Interviewer: The target is the Bacillus competence protein ComN: MDKHPADLYKDHLKPFLLSKTEEFMVLGYDDIEIKELWSYLLNKKWKNKKDVQIHQLADDILTVKIGEFMNYATVESFKTSNLLDSPEGQDMLDELLK

The starting binder is a nanobody, numbered sequentially along its chain: EVQLVESGGGLVQPGGSLRLSCAASGFTFSSYYMSWVRQAPGKGLEWIGRIKSSGSTKYNPSLQSLVTISRDNSKNTLYLQMNSLRAEDTATYYCARGSSSSSFRLAYWGQGTTVTVSS

Co-folded model of the target and the binder:
């Protein structure tokens, strides 16, 4: 199992993650958890990031756009949904894997 | 069994408007957050927005000016109103059921309805 380089800094970045989820909460998105935000950062925003500097990671956290995060979360939901077991869901999955 | 069936898609001219419907069955519709999602040809999934059981809405900021989500709990129906449609709004549109407390965990999706925006 591959670990992302940013995982080494998660504890140091926790205050920024908390601040960002509180920002989303004030904006009315009161159902976002840190683990979901961290998953987005590791698997989407930093997917190909090789060189990590903590200040860049912190800036990336603070500038997460809600629309992009929600698009990612939607894809993750689809992967575990009822639709994946249907012909329509397989077509959607094929489009996502291009 | 949970079922979601979208309808109302079709061909529409640029600048036009369209209202999509999603008929829900097999669960207590009024208790769940509902979402709309779309996938343009060759593109990833784009979250459009969600509506809470209370009727409160939130939208993807990129689409906020173009869309309105509503629900009629007495008819177990979710709606998506789209205005000022553009060619890039051509997509398959899906409704999805969230949970009673979260916009995530969209475990149940309809098969989608296709909207084509073209002259």
């Amino acid at each position: 199992m591959d670990k992302h380089p940013a995982d080494l800094y998660k504890d140091h970045l926790k205050p920024f993650l908390l601040s960002k989820t509180e920002e989303f909460m004030v904006l009315g998105y009161d159902d976002i958890e840190i683990k979901e935000l961290w998953s987005y950062l590791l698997n989407k925003k930093w997917k190909n990031k090789k060189d990590v500097q903590i200040h860049q990671l912190a800036d990336d956290i603070l500038t997460v756009k809600i629309g992009e995060f929600m698009n990612y979360a939607t894809v993750e939901s689809f992967k575990t949904s009822n639709l994946l077991d249907s012909p329509e869901g397989q077509d959607m999955l094929d489009e996502l894997l291009k | 069994e949970v079922q979601l069936v979208e309808s109302g898609g079709g061909l529409v001219q640029p600048g036009g408007s369209l209202r999509l419907s999603c008929a829900a069955s097999g669960f207590t519709f009024s208790s769940y957050y509902m979402s709309w999602v779309r996938q343009a040809p060759g593109k990833g999934l784009e979250w459009i927005g969600r509506i809470k059981s209370s009727g409160s809405t939130k939208y993807n900021p990129s689409l906020q000016s173009l869309v309105t989500i509503s629900r009629d709990n007495s008819k177990n129906t979710l709606y998506l109103q789209m205005n000022s449609l553009r060619a890039e709004d051509t997509a398959t549109y899906y409704c999805a059921r969230g949970s009673s407390s979260s916009s995530f965990r969209l475990a149940y999706w309809g098969q989608g309805t296709t909207v084509t925006v073209s002259s």

Where does it sit?

Designer: Its framework covers target helices around Thr74, Phe78 and Met92. CDR2 meets the target's Leu27 to Asp30 stretch, while CDR3 reaches Asp31, Ser77 and Asn82. The structures and binding changes all come from a prediction model, not from measurement.

Interviewer: What does mutating the binder's Lys52 to Ser do?

Designer: Predicted affinity is about the same, so Lys52 stays. Serine gives up a CDR2 salt bridge to target Asp30, which appears dispensable here.

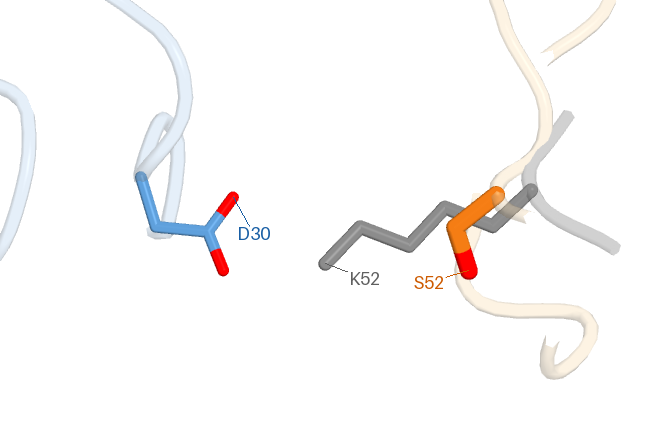
Lys52 to Ser beside target Asp30, with the old side chain gray, the new one orange and the target blue. The close-ups each come from a single predicted structure, whose polar contacts are dashed; the description keeps to bonds found in a majority of the models.

Interviewer: And Ser103 to His, Arg105 to Gln and Ala107 to Leu, in CDR3?

Designer: That ranks lower. Hydrogen bonds from position 103 to target Asp31 and from 105 to target Ser77 disappear. New packing against target Met70 and Thr80 apparently cannot compensate.

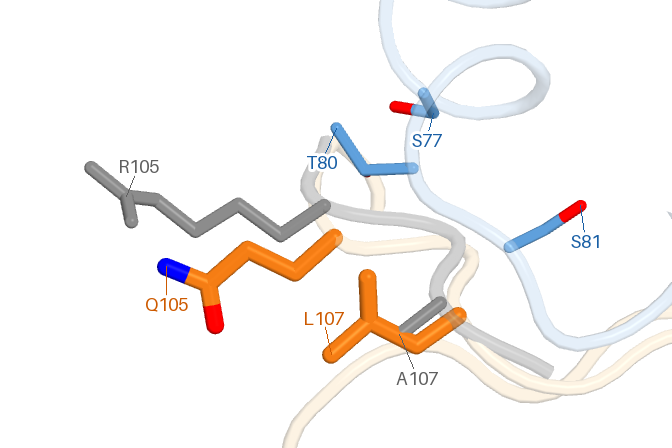
Ala107 to Leu and Arg105 to Gln near target Ser77, Thr80 and Ser81.

Interviewer: What about Lys58 to Arg, Tyr59 to Thr and Ala107 to Ile?

Designer: The prediction is essentially level, and none is kept. Arginine preserves lysine's hydrogen bond to the backbone of target Leu27. The other two positions bond through their own backbones, which may explain their tolerance.

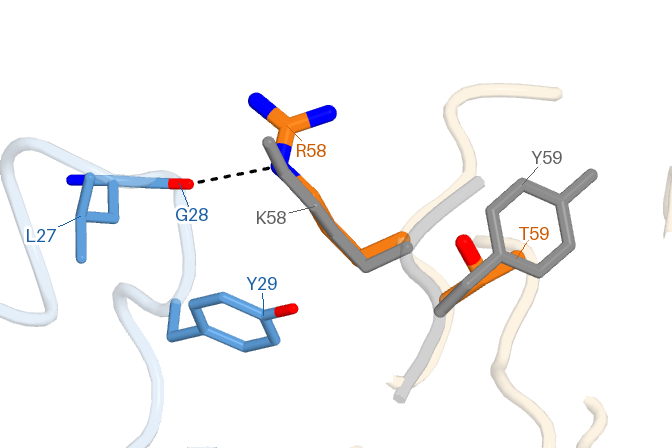
Lys58 to Arg and Tyr59 to Thr beside target Leu27, Gly28 and Tyr29.

Interviewer: How does Phe104 to Pro fare?

Designer: It comes out ahead in the prediction and becomes the best design so far. Phenylalanine touched target Asp31, Ile32, Glu36, Met70 and Ala73, whereas proline keeps only Asp31. Contacts don't explain the gain, though proline may stiffen CDR3 helpfully.

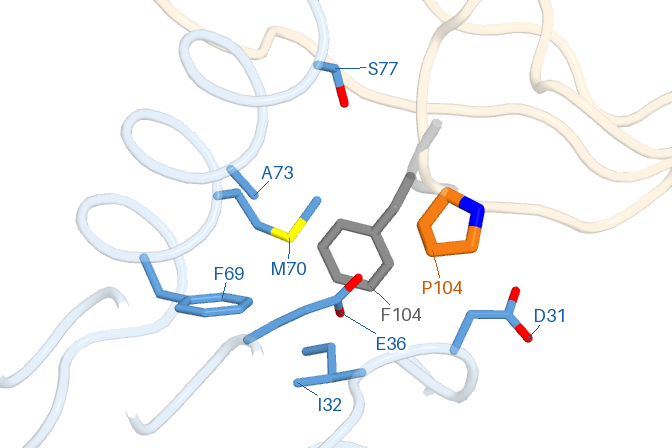
Phe104 to Pro among target residues including Asp31, Ile32, Glu36 and Met70.

Interviewer: On that design, what of Tyr33 to Lys, Leu106 to Ser and Tyr108 to Asn?

Designer: Predicted affinity is far lower, and the binder cannot be placed reliably. Leu106 and Tyr108 had rested against target Ser77 and Asn82, so small polar replacements may remove support for CDR3. The CDR1 mutation, near target Asp31, could also contribute.

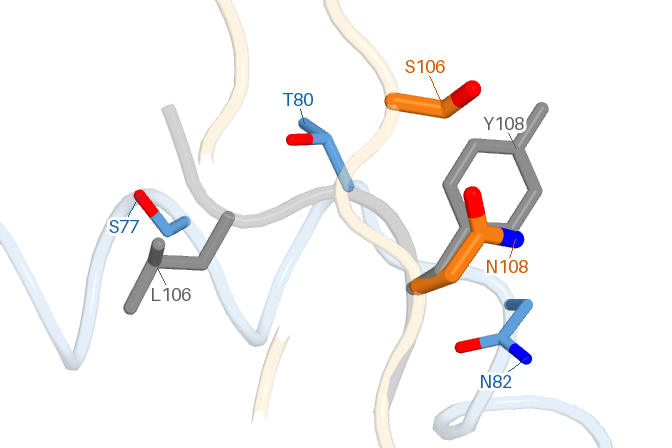
Leu106 to Ser and Tyr108 to Asn, laid onto the earlier pose, near target Ser77, Thr80 and Asn82.

Interviewer: And Arg50 to Asn alone?

Designer: It is predicted to bind more weakly. Arginine reaches from CDR2 to hydrogen bond with the backbone of target Gly28. Asparagine, probably too short, finds no lasting contact.

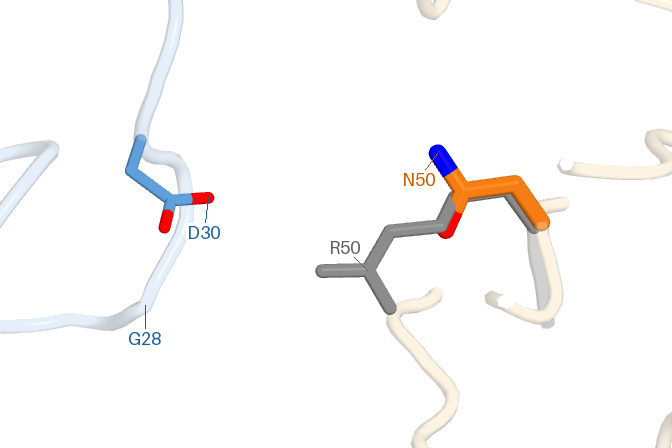
Arg50 to Asn near target Gly28 and Asp30.

Interviewer: The next round pairs Tyr59 to Asn with Ser102 to His.

Designer: This is a better predicted binder, and both mutations carry forward. Position 59 keeps its backbone hydrogen bond to target Tyr29, and 102 still only grazes target Asp31, so the contacts reveal neither the cause nor which mutation matters.

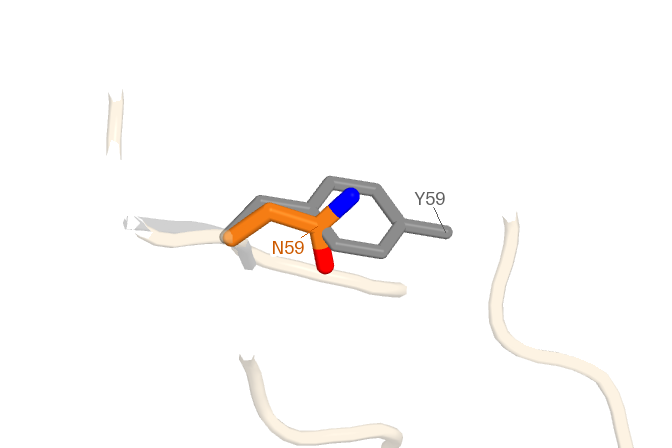
Tyr59 to Asn, with no target residue close enough to draw.

Interviewer: What about Ala107 to Arg with Tyr108 to Lys?

Designer: It ranks far lower than the best design so far. The backbone bond from 107 to target Asn82 survives, but the tyrosine's packing there fades, and binder Arg105 loses a hydrogen bond it had formed with target Thr80. Clustered positive charges might unsettle CDR3.

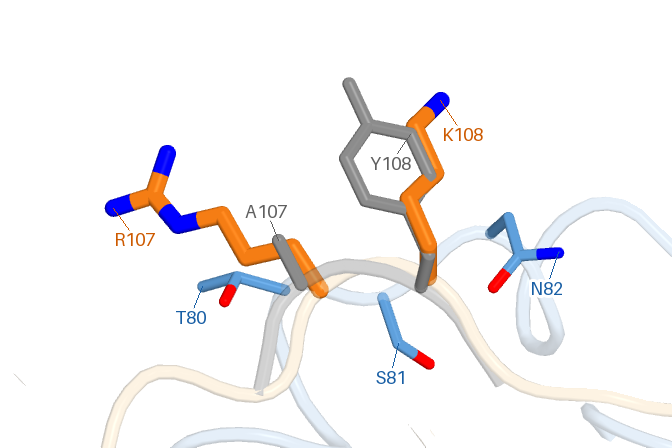
Ala107 to Arg and Tyr108 to Lys beside target Thr80, Ser81 and Asn82.

Interviewer: And Arg50 to Leu, Asn59 to Thr and Tyr108 to Asn?

Designer: They come out behind in the prediction. Leucine's side chain cannot hydrogen bond to target Gly28, although binder Lys52 takes up that role. Backbone bonds to target Tyr29 and Asn82 also go, so the cost may be shared.

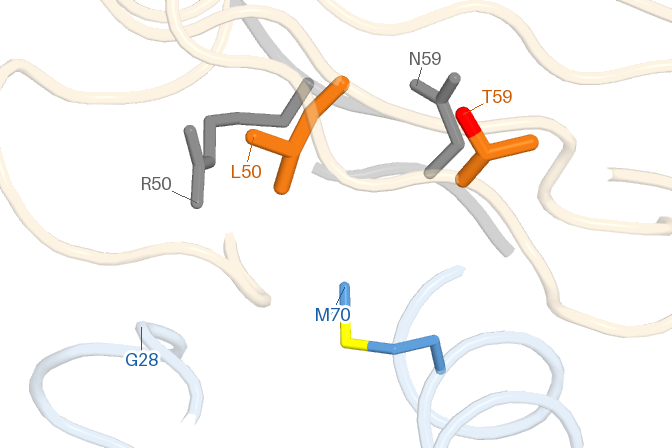
Arg50 to Leu and Asn59 to Thr with target Gly28 and Met70.

Interviewer: What does Lys58 to Trp do?

Designer: Predicted affinity is much lower. Tryptophan lies against target Leu27, Gly28 and Tyr29 without lysine's hydrogen bond, and binder Asn60 loses its bond to target Asn71. The bulky ring may disturb the neighboring fit.

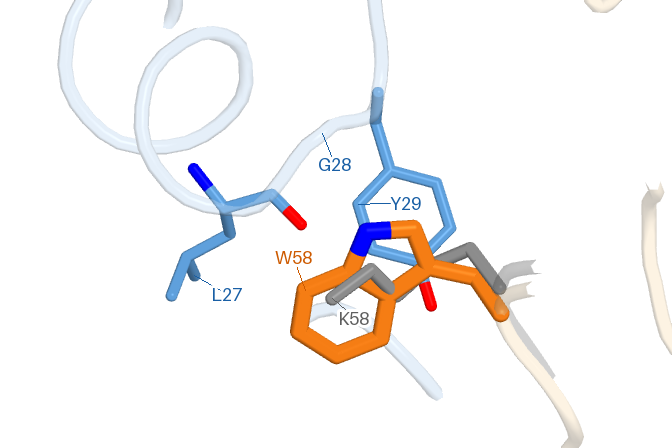
Lys58 to Trp against target Leu27, Gly28 and Tyr29.

Interviewer: And Lys58 to Leu with Ala107 to Gln?

Designer: That is a poorer predicted binder. Gln107 keeps its backbone bond, but CDR2 loses polar links to the target from Leu27 through Asp30. New salt bridges from binder Arg105 to target Asp31 and Glu36 seem insufficient to replace them.

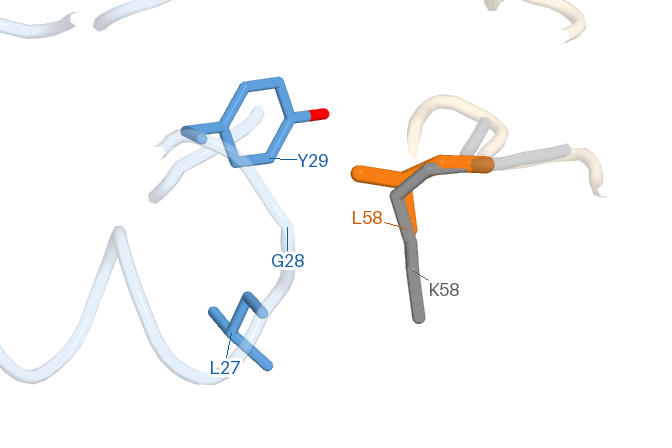
Lys58 to Leu beside target Leu27, Gly28 and Tyr29.

Interviewer: How about Arg105 to Ser with Ala107 to Tyr?

Designer: It falls far behind in the prediction. Tyrosine adds packing on target Thr80, Ser81 and Asn82, while serine drops arginine's hydrogen bond to Thr80. Either the lost bond or the added bulk could be responsible.

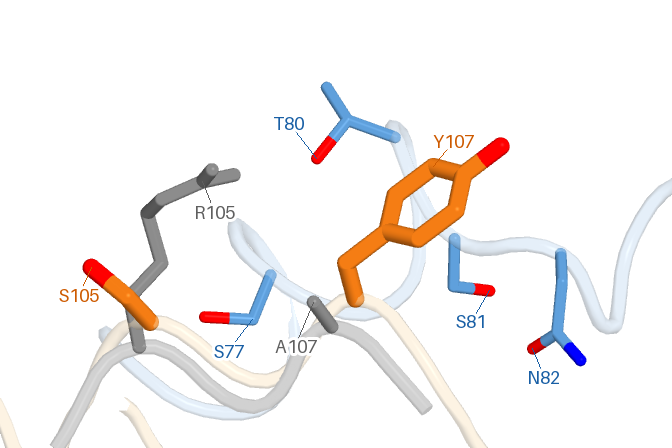
Ala107 to Tyr and Arg105 to Ser near target Ser77, Thr80, Ser81 and Asn82.

Interviewer: This round combines Lys58 to Asn, Asn59 to Tyr and Pro104 to Ile.

Designer: It is predicted to bind more tightly and becomes the best design so far. Isoleucine extends the packing from target Asp31 to Ile32, Glu36 and Phe69, plausibly suiting that partly hydrophobic patch. Asn58 retains the bond to target Leu27, though Tyr59 only brushes target Tyr29. Binder Tyr33 gains a hydrogen bond to target Asp30, and binder Arg50 a salt bridge to target Asp31. No single mutation can take the credit.

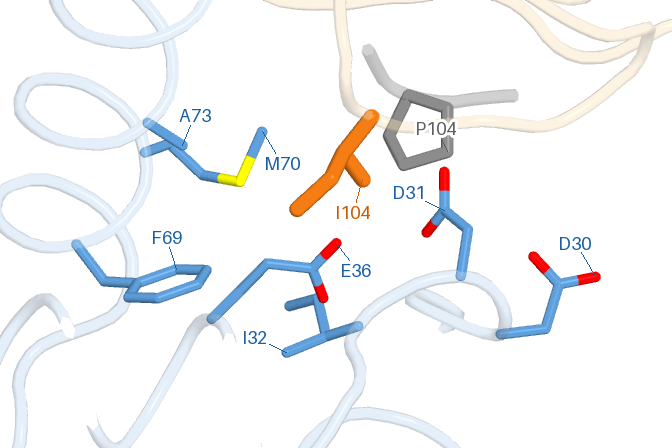
Pro104 to Ile among target residues including Asp31, Ile32, Glu36 and Phe69.

Interviewer: From there, what of Asn58 to Tyr?

Designer: It ranks much lower. The ring touches the target loop but forfeits the hydrogen bond to Leu27, and binder Tyr33 lets go of target Asp30. As with tryptophan, the disturbance seems to spread.

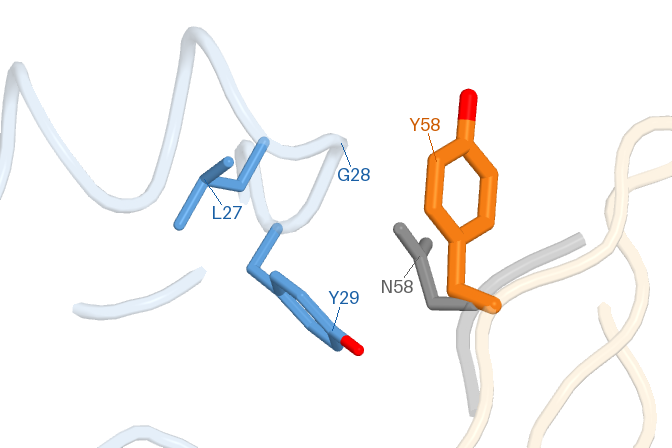
Asn58 to Tyr against target Leu27, Gly28 and Tyr29.

Interviewer: And Lys52 to Gly with Asn58 to Phe?

Designer: The pair is predicted to bind far more weakly. Glycine abandons target Gly28 and Asp30, while phenylalanine offers packing without the bond to target Leu27. Binder Tyr33 and Arg50 lose hydrogen bonds too. That fits the other aromatics at 58, although glycine may share the blame.

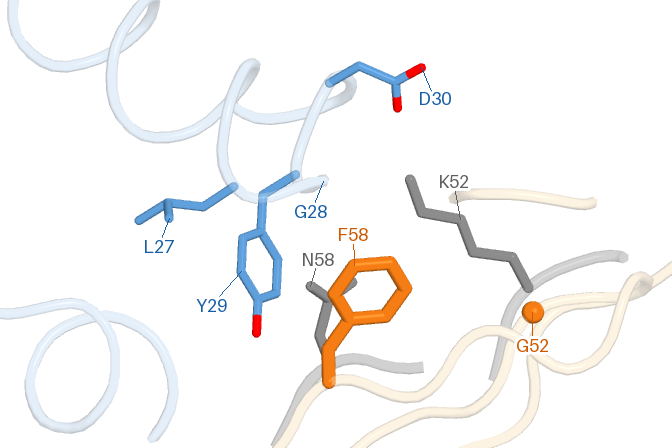
Asn58 to Phe and Lys52 to Gly beside target Leu27 through Asp30.

Interviewer: What about Asn58 to Glu with Tyr108 to His?

Designer: Predicted affinity hardly moves, so neither is kept. Glutamate touches target Gly28 and Tyr29 without bonding to Leu27, and histidine scarcely reaches target Asn82. A new salt bridge from binder Arg50 to target Asp30 may compensate. Losing the Leu27 bond is therefore probably not the aromatics' whole problem.

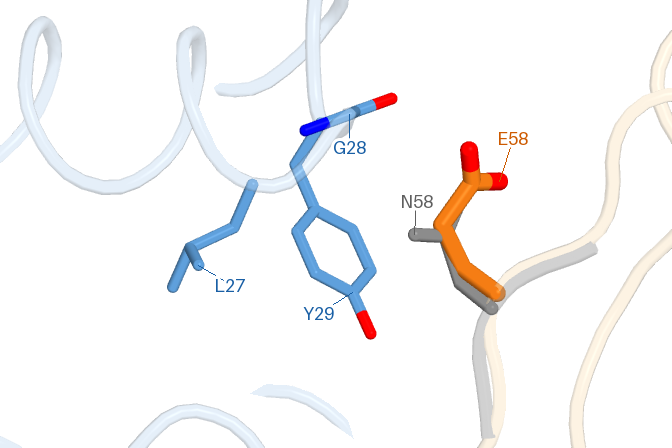
Asn58 to Glu beside target Leu27, Gly28 and Tyr29.

Interviewer: Which design is best overall?

Designer: The one carrying Lys58 to Asn, Ser102 to His and Phe104 to Ile, with far higher predicted affinity than the start: EVQLVESGGGLVQPGGSLRLSCAASGFTFSSYYMSWVRQAPGKGLEWIGRIKSSGSTNYNPSLQSLVTISRDNSKNTLYLQMNSLRAEDTATYYCARGSSSHSIRLAYWGQGTTVTVSS

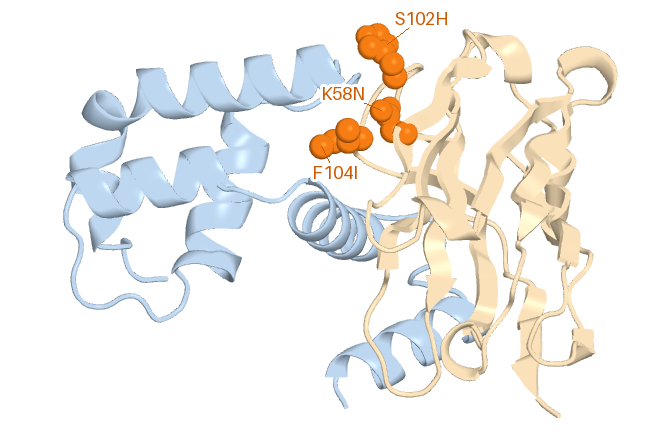
The whole final complex, target pale blue and binder pale orange, with side chains that differ from the start as orange spheres.

Interviewer: So what does this target want from a binder?

Designer: The predictions favor a hydrophobic core with polar edges. Binder framework residues Val37, Leu45, Trp47, Tyr94 and Trp109 cover the target helices, though none was varied. Facing the target loop from Gly28 to Asp31, they favor the binder's long, positive Arg50 and a polar, nonaromatic residue at 58.

In CDR3, proline at 104 ranks above phenylalanine, and the top design has isoleucine. Binder Leu106, Ala107 and Tyr108 hold target Ser77 and Asn82 through packing and backbone bonds. Combined mutations across 105 to 108 at best break even, so that stretch is safest preserved. The clearest things to avoid are shortening Arg50 and putting an aromatic ring at 58.